Biochemist: The target is a caspase b-like protein from Engraulis encrasicolus, possibly a single domain of it: MEQTVDPDLKEVLRKTLDDLDERAFKSFKRDLRDQKKIPWSQLETADRDDTVDLMVQVYTSEAGDVMLSILLKIGQNQLAHDLNRNLISDQESQHLAIGEG

The starting antibody Fv, numbered sequentially along its heavy (H:) and light (L:) chains, is: VH: DVQLQESGPSLVKPSQTLSLTCSVTGDSFRAVVISWIRKFPGNRLEYMGYVLYEDDTAYNPSLKSRISITRDTSKNQYYLDLNSVTTEDTATYYCANWNFEYWGQGTLVTVSA VL: DIVLTQSPATLSVTPGNSVSLSCRASQSVGKRLHWYQQKSHESPRLLIKAASTRLSGIPSRFSGSGSGTDFTLSINSVETEDFGMYFCQQRDVDGTTFGGGTKLEIK

Predicted structure:
């Protein structure tokens, strides 16, 4: 499976966005738009699950790095720390999660 | 695409501080967390560490008394300082992103009197 | 501190033959074992992540296997561009380490 996108990657990213309140999530989406890879027309109405799907579709295996970048930029330092450790653990548990296609 | 490039002096005297810069260009979102790695003569690789944000670092325990890794987000630059160097610190120094898919070209630093 | 021991240190092979490179960890690393190639005057190149996942663009003659403490990189029908150094790497929240390397050289 490992093309560069892992089913467990989506779960890690979704849990991370679940921990943003609505104000922070809107800030997150605006910064994501500013990367100019996902049109605002798709992001404006996207919920957290939609946003993760879009990020994985566009950034593939690097979606985690993009989320880290935005979290740091909007001042969500603890969440970025937690995401970084979860991304490392996701690589650790990849086979345990049966993330193979 | 993203590109990483190490820069800094190629020669450092013993007891001085070795200071290197990793510059990230292109799709900088692909390289937000930058690790430093060095390769000694004899082909041994040693992981050195990274910084996530101010005061959130992870360092190789063997280096932690001498190493400082910092970043300047406005410049997309990451800095390595290694204090009190000896000839044993002679190596090629690399920066890489957190999943190690992108590496800089490496810069040879010689520590010699 | 997890030590990765690669064997053999040097492996001489005639192009066209197949080889296996070993990496052993001092304690279990699960599947978090990665393989790199480094040719002379180049930066390391990630070949295999998570023990067995080949990166895009890596030739299918490269494959990885193993879990826990014992890992193998296999190269079927070695080609002349395959000669160089091979390193294993483990990644953990508490630290990253590399093996000592195997030099693959022409026999």
């Amino acid at each position: 499976m490992e093309q560069t996108v892992d089913p467990d990657l989506k779960e890690v990213l979704r849990k991370t966005l679940d921990d943003l309140d609505e104000r922070a999530f809107k800030s997150f989406k605006r910064d994501l738009r500013d990367q100019k890879k996902i049109p605002w027309s798709q992001l404006e109405t996207a919920d957290r699950d939609d946003t993760v799907d879009l990020m994985v579709q566009v950034y593939t295996s690097e979606a985690g790095d993009v989320m880290l970048s935005i979290l740091l930029k909007i001042g969500q330092n603890q969440l970025a720390h937690d995401l970084n450790r979860n991304l490392i653990s996701d690589q650790e548990s990849q086979h345990l999660a049966i993330g193979e296609g | 695409d993203v590109q990483l490039q190490e820069s800094g002096p190629s020669l450092v005297k013993p007891s001085q501080t070795l200071s290197l810069t990793c510059s990230v260009t292109g799709d900088s979102f692909r390289a937000v967390v930058i690790s430093w790695i060095r390769k000694f003569p004899g082909n041994r690789l040693e992981y050195m560490g990274y910084v996530l944000y101010e005061d959130d670092t992870a360092y190789n325990p063997s280096l932690k008394s001498r190493i400082s890794i910092t970043r300047d987000t406005s410049k997309n630059q990451y800095y390595l300082d290694l204090n009190s160097v000896t000839t044993e610190d002679t190596a090629t120094y690399y920066c890489a992103n957190w999943n190690f898919e992108y590496w800089g070209q490496g810069t040879l630093v010689t520590v010699s009197a | 501190d997890i030590v990765l021991t690669q064997s053999p240190a040097t492996l001489s092979v005639t192009p066209g033959n197949s080889v296996s490179l070993s990496c052993r960890a001092s304690q279990s690393v699960g599947k978090r074992l990665h393989w790199y190639q480094q040719k002379s005057h180049e930066s390391p190149r990630l070949l295999i992540k998570a023990a067995s996942t080949r990166l895009s663009g890596i030739p299918s003659r490269f494959s990885g296997s193993g879990s826990g403490t014992d890992f193998t990189l296999s190269i079927n029908s070695v080609e002349t561009e395959d000669f160089g150094m091979y390193f294993c790497q483990q990644r953990d929240v508490d630290g990253t380490t590399f093996g000592g390397g195997t030099k693959l050289e022409i026999k």

Structural biologist: Every structure and effect here is computed, and none has been confirmed by experiment.

Biochemist: With the starting design as the reference, take H:D56H. This CDR-H2 aspartate lies against target H81 and hydrogen-bonds to it. Which way, if any, does predicted binding move?

Structural biologist: Sharply downward. The variant has no reliable docked position, so its contacts can't be read. A carboxylate suits a histidine partner, and a bulkier, largely neutral imidazole may be a poor substitute.

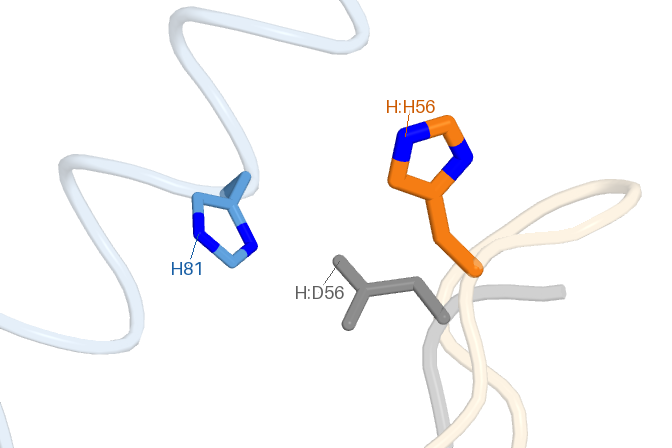
H:D56H beside target H81, with the old side chain gray, the new one orange and target residues blue. Throughout, dashed lines are the polar contacts of just the one model drawn; a bond that most other predictions lack is treated as absent in the text.

Biochemist: In H:V33D+H:Y102W, the CDR-H1 valine grazes target L68, while the CDR-H3 tyrosine rests on target E62 and hydrogen-bonds to it. Is affinity gained or lost?

Structural biologist: Much is lost in the prediction, and the placement becomes uncertain. A charge beside a leucine could be costly, as could the larger ring, but the effects can't be separated.

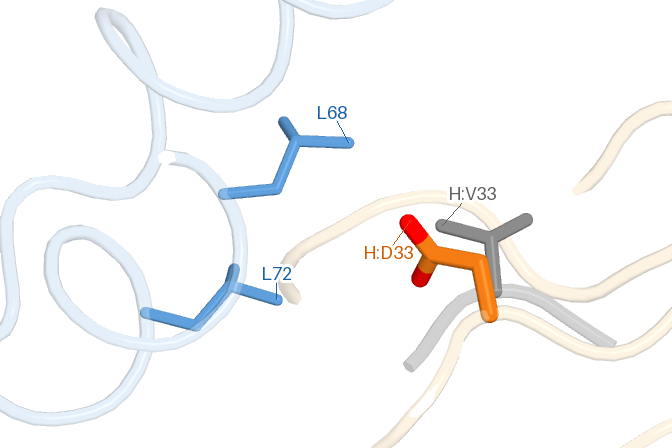
H:V33D near target L68 and L72, overlaid on the reference pose.

Biochemist: True or false: H:Y102L, replacing that same partner of target E62, boosts predicted affinity.

Structural biologist: False; it stays about level. Leucine makes no lasting contact with the target, so the tyrosine's hydrogen bond seems dispensable.

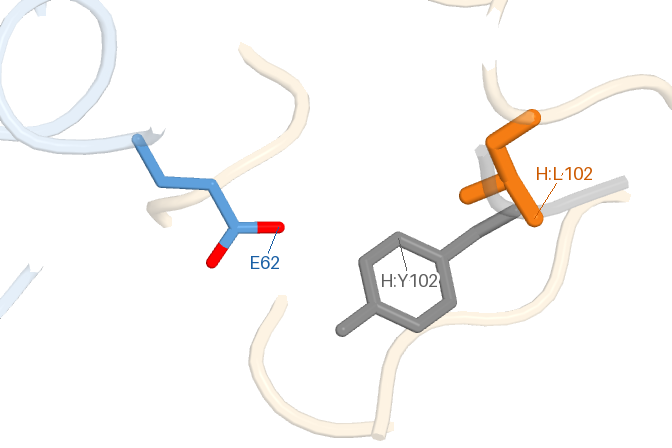
H:Y102L beside target E62.

Biochemist: H:D56H+L:A50Q changes the partner of target H81 again, plus a CDR-L2 alanine that brushes target H95. Any penalty?

Structural biologist: Yes, a large predicted one, with no dependable arrangement of the complex. H:D56H does that alone, so we learn little about the glutamine.

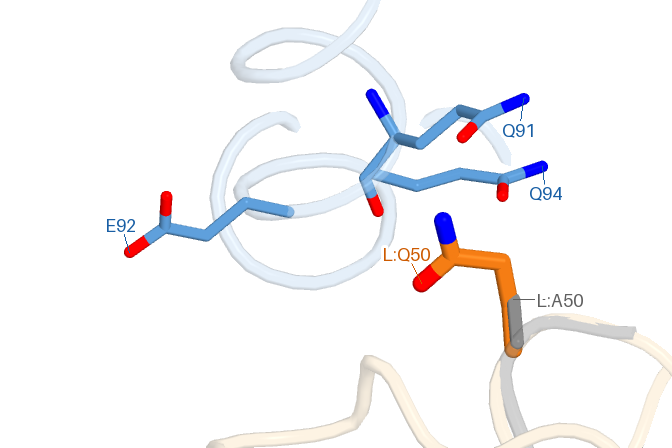
L:A50Q near target Q91, E92 and Q94, overlaid on the reference pose.

Biochemist: H:Y50I+H:Y53Q replaces two CDR-H2 tyrosines. The first hydrogen-bonds to target N84, and the second lies against target L72 and N77. Is binding lost?

Structural biologist: Yes, modelled binding falls steeply, and the docking is unreliable. Isoleucine can't make that hydrogen bond, and glutamine lacks a broad ring to cover a leucine. Either change, or both, could be responsible.

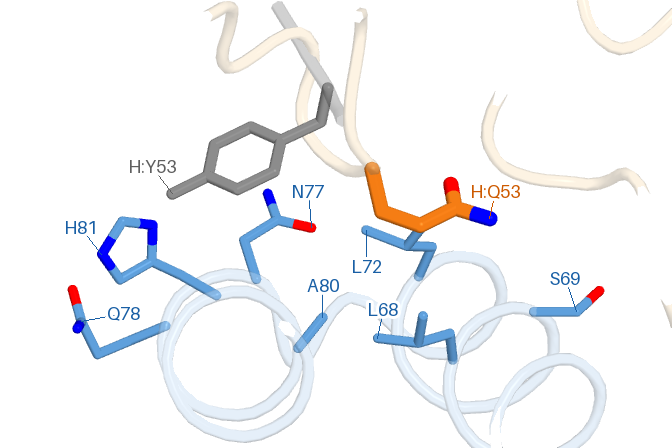
H:Y53Q near target L72, N77 and their neighbors, overlaid on the reference pose.

Biochemist: H:F29T+H:Y50A removes a CDR-H1 phenylalanine resting on target Y59 and V66, along with the tyrosine bonded to target N84. Where does binding go?

Structural biologist: Far downward in the prediction, without a trustworthy pose. Both variants lacking H:Y50 fare badly, which suggests it matters, though neither changes it alone.

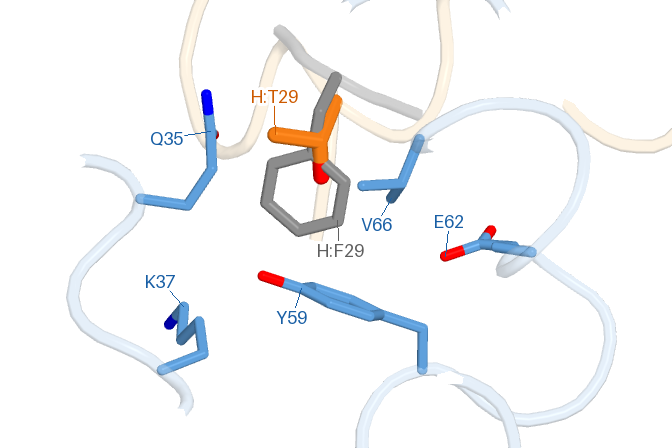
H:F29T near target Q35, Y59 and V66, overlaid on the reference pose.

Biochemist: Does H:F29V+H:V33M gain or lose affinity? It shrinks the residue on target Y59 and V66 and lengthens the one at the edge of target L68.

Structural biologist: It is predicted to lose heavily, and no convincing complex emerges. Both replacements of H:V33 accompany large losses, so space there may be tight. However, this position 29 change could also contribute.

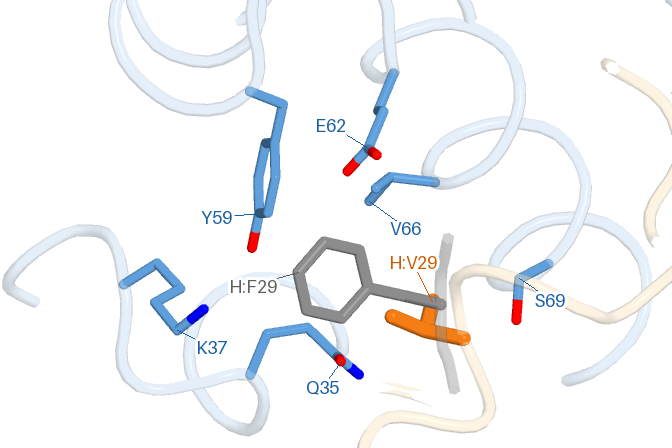
H:F29V with target Q35, Y59 and V66 among the surrounding residues.

Biochemist: H:L52 in CDR-H2 nestles against target H81 and N84. True or false: H:L52F raises affinity.

Structural biologist: False; computed affinity drops a long way, and the binder's position is left in doubt. Both side chains are hydrophobic, so I suspect shape: a rigid ring may not fit where the leucine meets this helix.

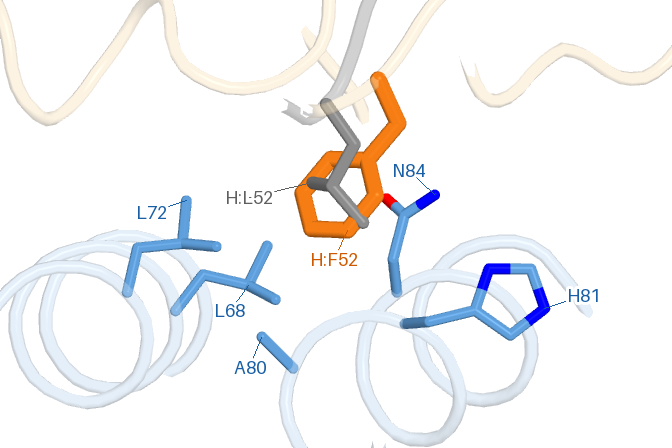
H:L52F among target L68, L72, A80, H81 and N84.

Biochemist: H:R30 in CDR-H1 lies along target E62 and forms a salt bridge with it. Any penalty from H:R30L?

Structural biologist: None; it's a predicted bonus, and this variant becomes the reference. Leucine still contacts target E62 and also reaches target Y59. An exposed salt bridge often yields little once the cost of shedding water is paid, so nonpolar contact may be worth more here.

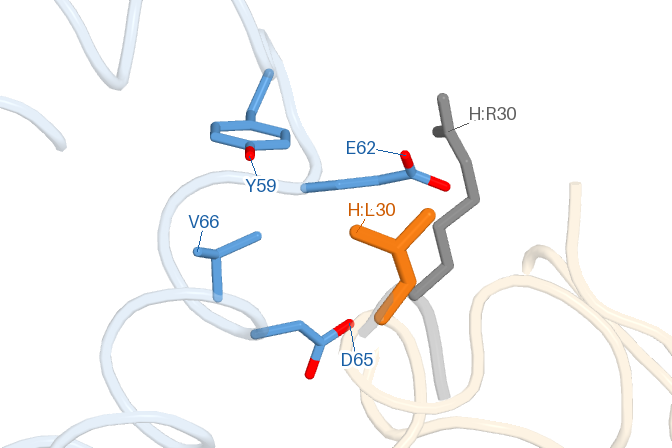
H:R30L near target Y59, E62, D65 and V66.

Biochemist: In this reference, H:F29 contacts target Q35, Y59 and V66. Is binding lost with H:F29E?

Structural biologist: No, it's essentially preserved in the model, and the reference stays. Glutamate keeps only the contact with target Q35. The ring is apparently unnecessary, at least with H:L30 present. That casts some suspicion on the mutations that accompanied H:F29T and H:F29V.

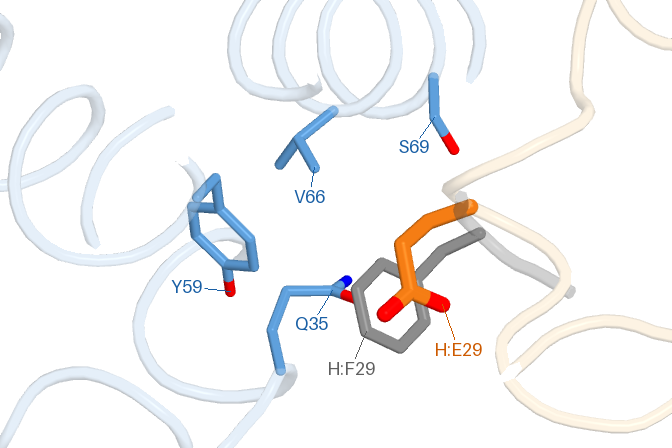
H:F29E near target Q35, Y59, V66 and S69.

Biochemist: L:K31 in CDR-L1 leans on target E92. Which way does L:K31T move binding?

Structural biologist: Neither way to speak of, as predicted. Threonine has no persistent target contact, and H:L52 loses its contact with target A80. The lysine's reach to this loop seems to contribute little.

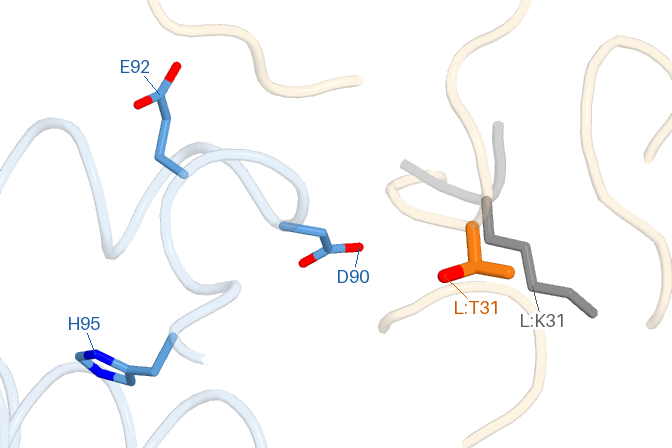
L:K31T near target D90, E92 and H95.

Biochemist: H:F29E+H:W98R again replaces the ring on target Q35, Y59 and V66. It also changes a CDR-H3 tryptophan that contacts target D65 and L87 and hydrogen-bonds to the aspartate. Gain or loss?

Structural biologist: A large predicted gain, making this the new reference. Arginine forms a salt bridge with target D65 while still lying against target L87. H:E29 only skims the surface, and H:L52 loses contact with target H81. Since H:F29E alone is neutral, arginine probably drives the gain, pairing a charged tip with a nonpolar stem, although the mutations could cooperate.

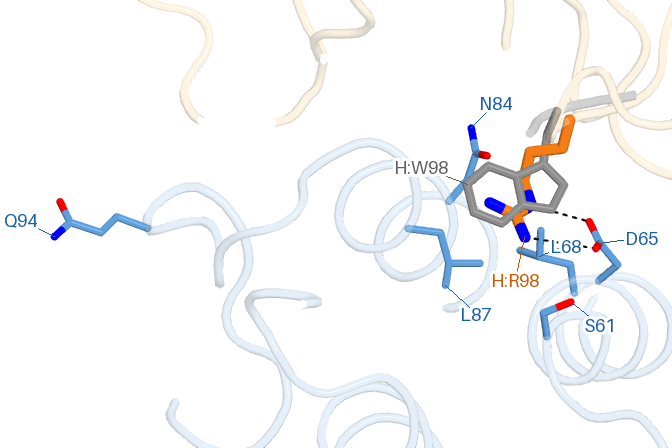
H:W98R with target D65, L87 and nearby residues.

Biochemist: H:D56E+L:R32Y lengthens the partner of target H81 and replaces a CDR-L1 arginine that lightly touches target I88 through Q91. True or false: affinity rises.

Structural biologist: False; predicted affinity falls greatly. Yet glutamate keeps both the contact and the hydrogen bond with target H81, and tyrosine brushes target S89, so the contacts don't explain the size of the loss. Removing a positive charge near an acidic loop might matter, but neither mutation is isolated.

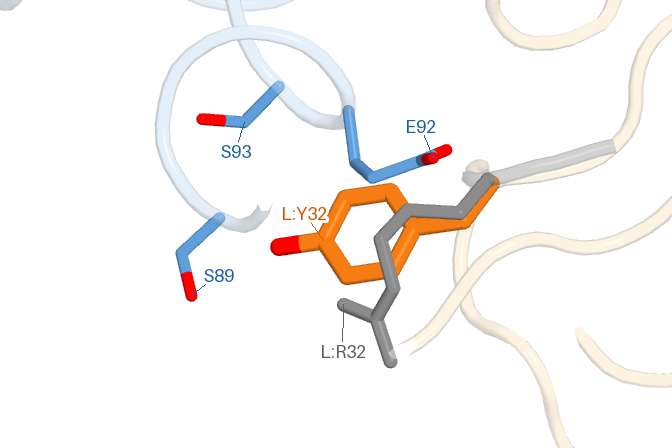
L:R32Y near target S89, E92 and S93, with the old binder overlaid on the new pose.

Biochemist: H:V32 in CDR-H1 sits against target L68 and S69. Any penalty from H:V32A?

Structural biologist: No real penalty is predicted, and no bonus either. Alanine keeps those contacts, while H:L52 regains target H81 and L:R32 meets target E92. A methyl group appears sufficient at this close approach to the helix.

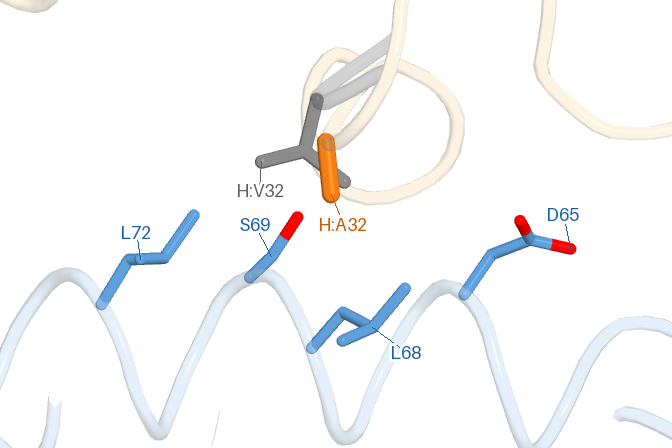
H:V32A near target D65, L68, S69 and L72.

Biochemist: H:S28V+H:V32A repeats that trim over target L68 and S69 and changes a CDR-H1 serine with no regular target contact. Is binding lost?

Structural biologist: No, modelled binding holds about steady. H:V28 just reaches target S69, and alanine behaves as before. The same additional contacts appear, now with a salt bridge from L:R32 to target E92. Extra contacts at the margins need not mean a better design.

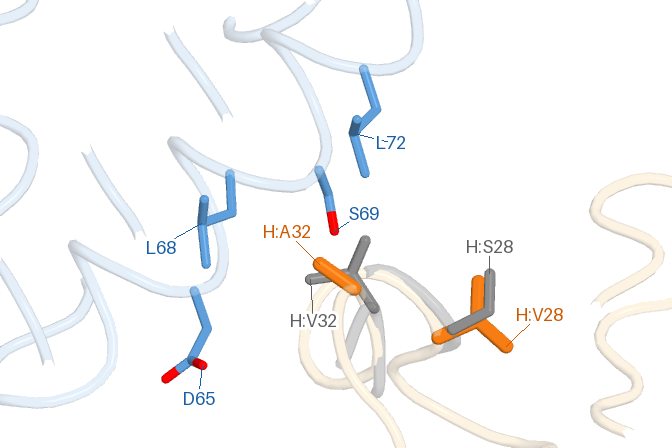
H:S28V+H:V32A near target D65, L68, S69 and L72.

Biochemist: H:E101 in CDR-H3 lies close to target E62, like charge beside like charge. In what direction does H:E101M move binding?

Structural biologist: It stays roughly put in the prediction. Methionine removes the charge but finds no stable partner, and H:V32 loses contact with target L68. Water may already screen the repulsion, leaving little to recover.

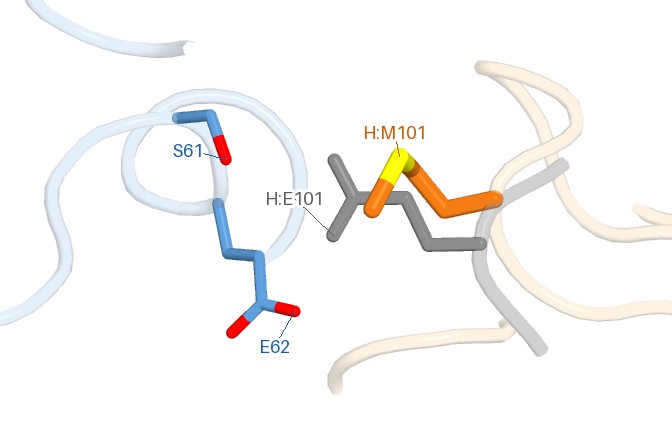
H:E101M near target S61 and E62.

Biochemist: H:R98S replaces the arginine that salt-bridges to target D65 and lies on target L87. Does affinity rise or fall?

Structural biologist: It is predicted to fall. Serine hydrogen-bonds to target D65, but has no charge and no longer contacts target L87. Tryptophan also offers a hydrogen bond, and covers the leucine too, so the comparisons suggest that charge is an important part of arginine's advantage.

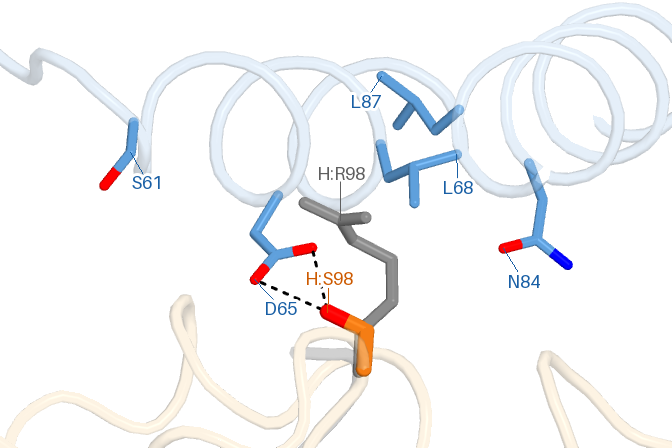
H:R98S with target D65, L87 and nearby residues.

Biochemist: H:D55 in CDR-H2 has no consistent target contact. True or false: H:D55E boosts affinity.

Structural biologist: False; computed affinity is about unchanged. Glutamate doesn't engage the target either, which probably explains the tolerance. Elsewhere, L:K31 picks up contact and a backbone hydrogen bond with target Q91, without evident benefit.

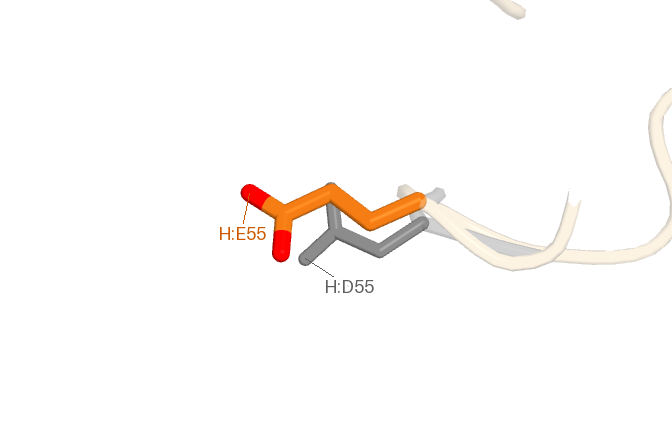
H:D55E, with no target residue close enough to draw.

Biochemist: Which design comes out best overall?

Structural biologist: The one carrying H:F29E+H:R30L+H:W98R. It has a confidently modelled interface and is predicted to bind far better than the start: VH: DVQLQESGPSLVKPSQTLSLTCSVTGDSELAVVISWIRKFPGNRLEYMGYVLYEDDTAYNPSLKSRISITRDTSKNQYYLDLNSVTTEDTATYYCANRNFEYWGQGTLVTVSA VL: DIVLTQSPATLSVTPGNSVSLSCRASQSVGKRLHWYQQKSHESPRLLIKAASTRLSGIPSRFSGSGSGTDFTLSINSVETEDFGMYFCQQRDVDGTTFGGGTKLEIK

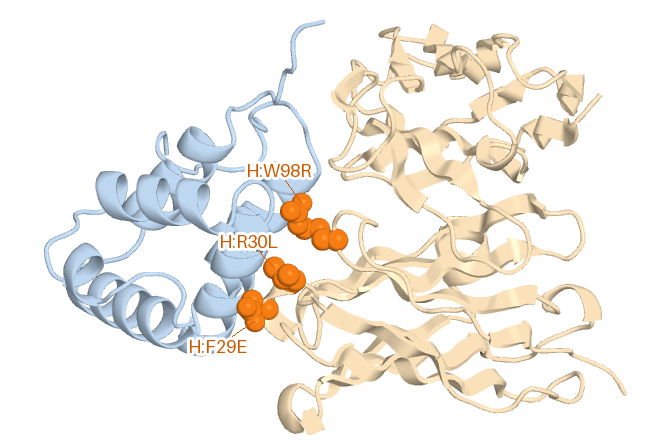
The final complex, with the target pale blue, the binder pale orange and side chains differing from the start as orange spheres.

Biochemist: What does this target want from a binder?

Structural biologist: The predictions favor an interface carried mainly by the heavy chain against the target's helices. At H:98 they favor arginine, which pairs with target D65 and lies along target L87. At H:30, beside target E62, they prefer leucine to arginine, so each possible salt bridge has to be judged in its own setting.

In CDR-H2, they favor keeping leucine at H:52 against target L72, A80 and N84, and aspartate at H:56 for target H81. The tyrosines H:Y50, bonded to target N84, and H:Y53, over target L72 and N77, also look worth keeping, as do H:V33 and L:R32, though that evidence comes only from paired mutations. A small side chain suits H:32 over target L68 and S69. L:V93 contacts target R85 and I88, but no variant probes it.

There appears to be latitude at H:28, H:29, H:55, H:101, H:102 and L:31, at least for the neutral substitutions discussed. The clearest things the predictions argue against are phenylalanine at H:52, histidine at H:56, and giving up the long, positively charged side chain at H:98.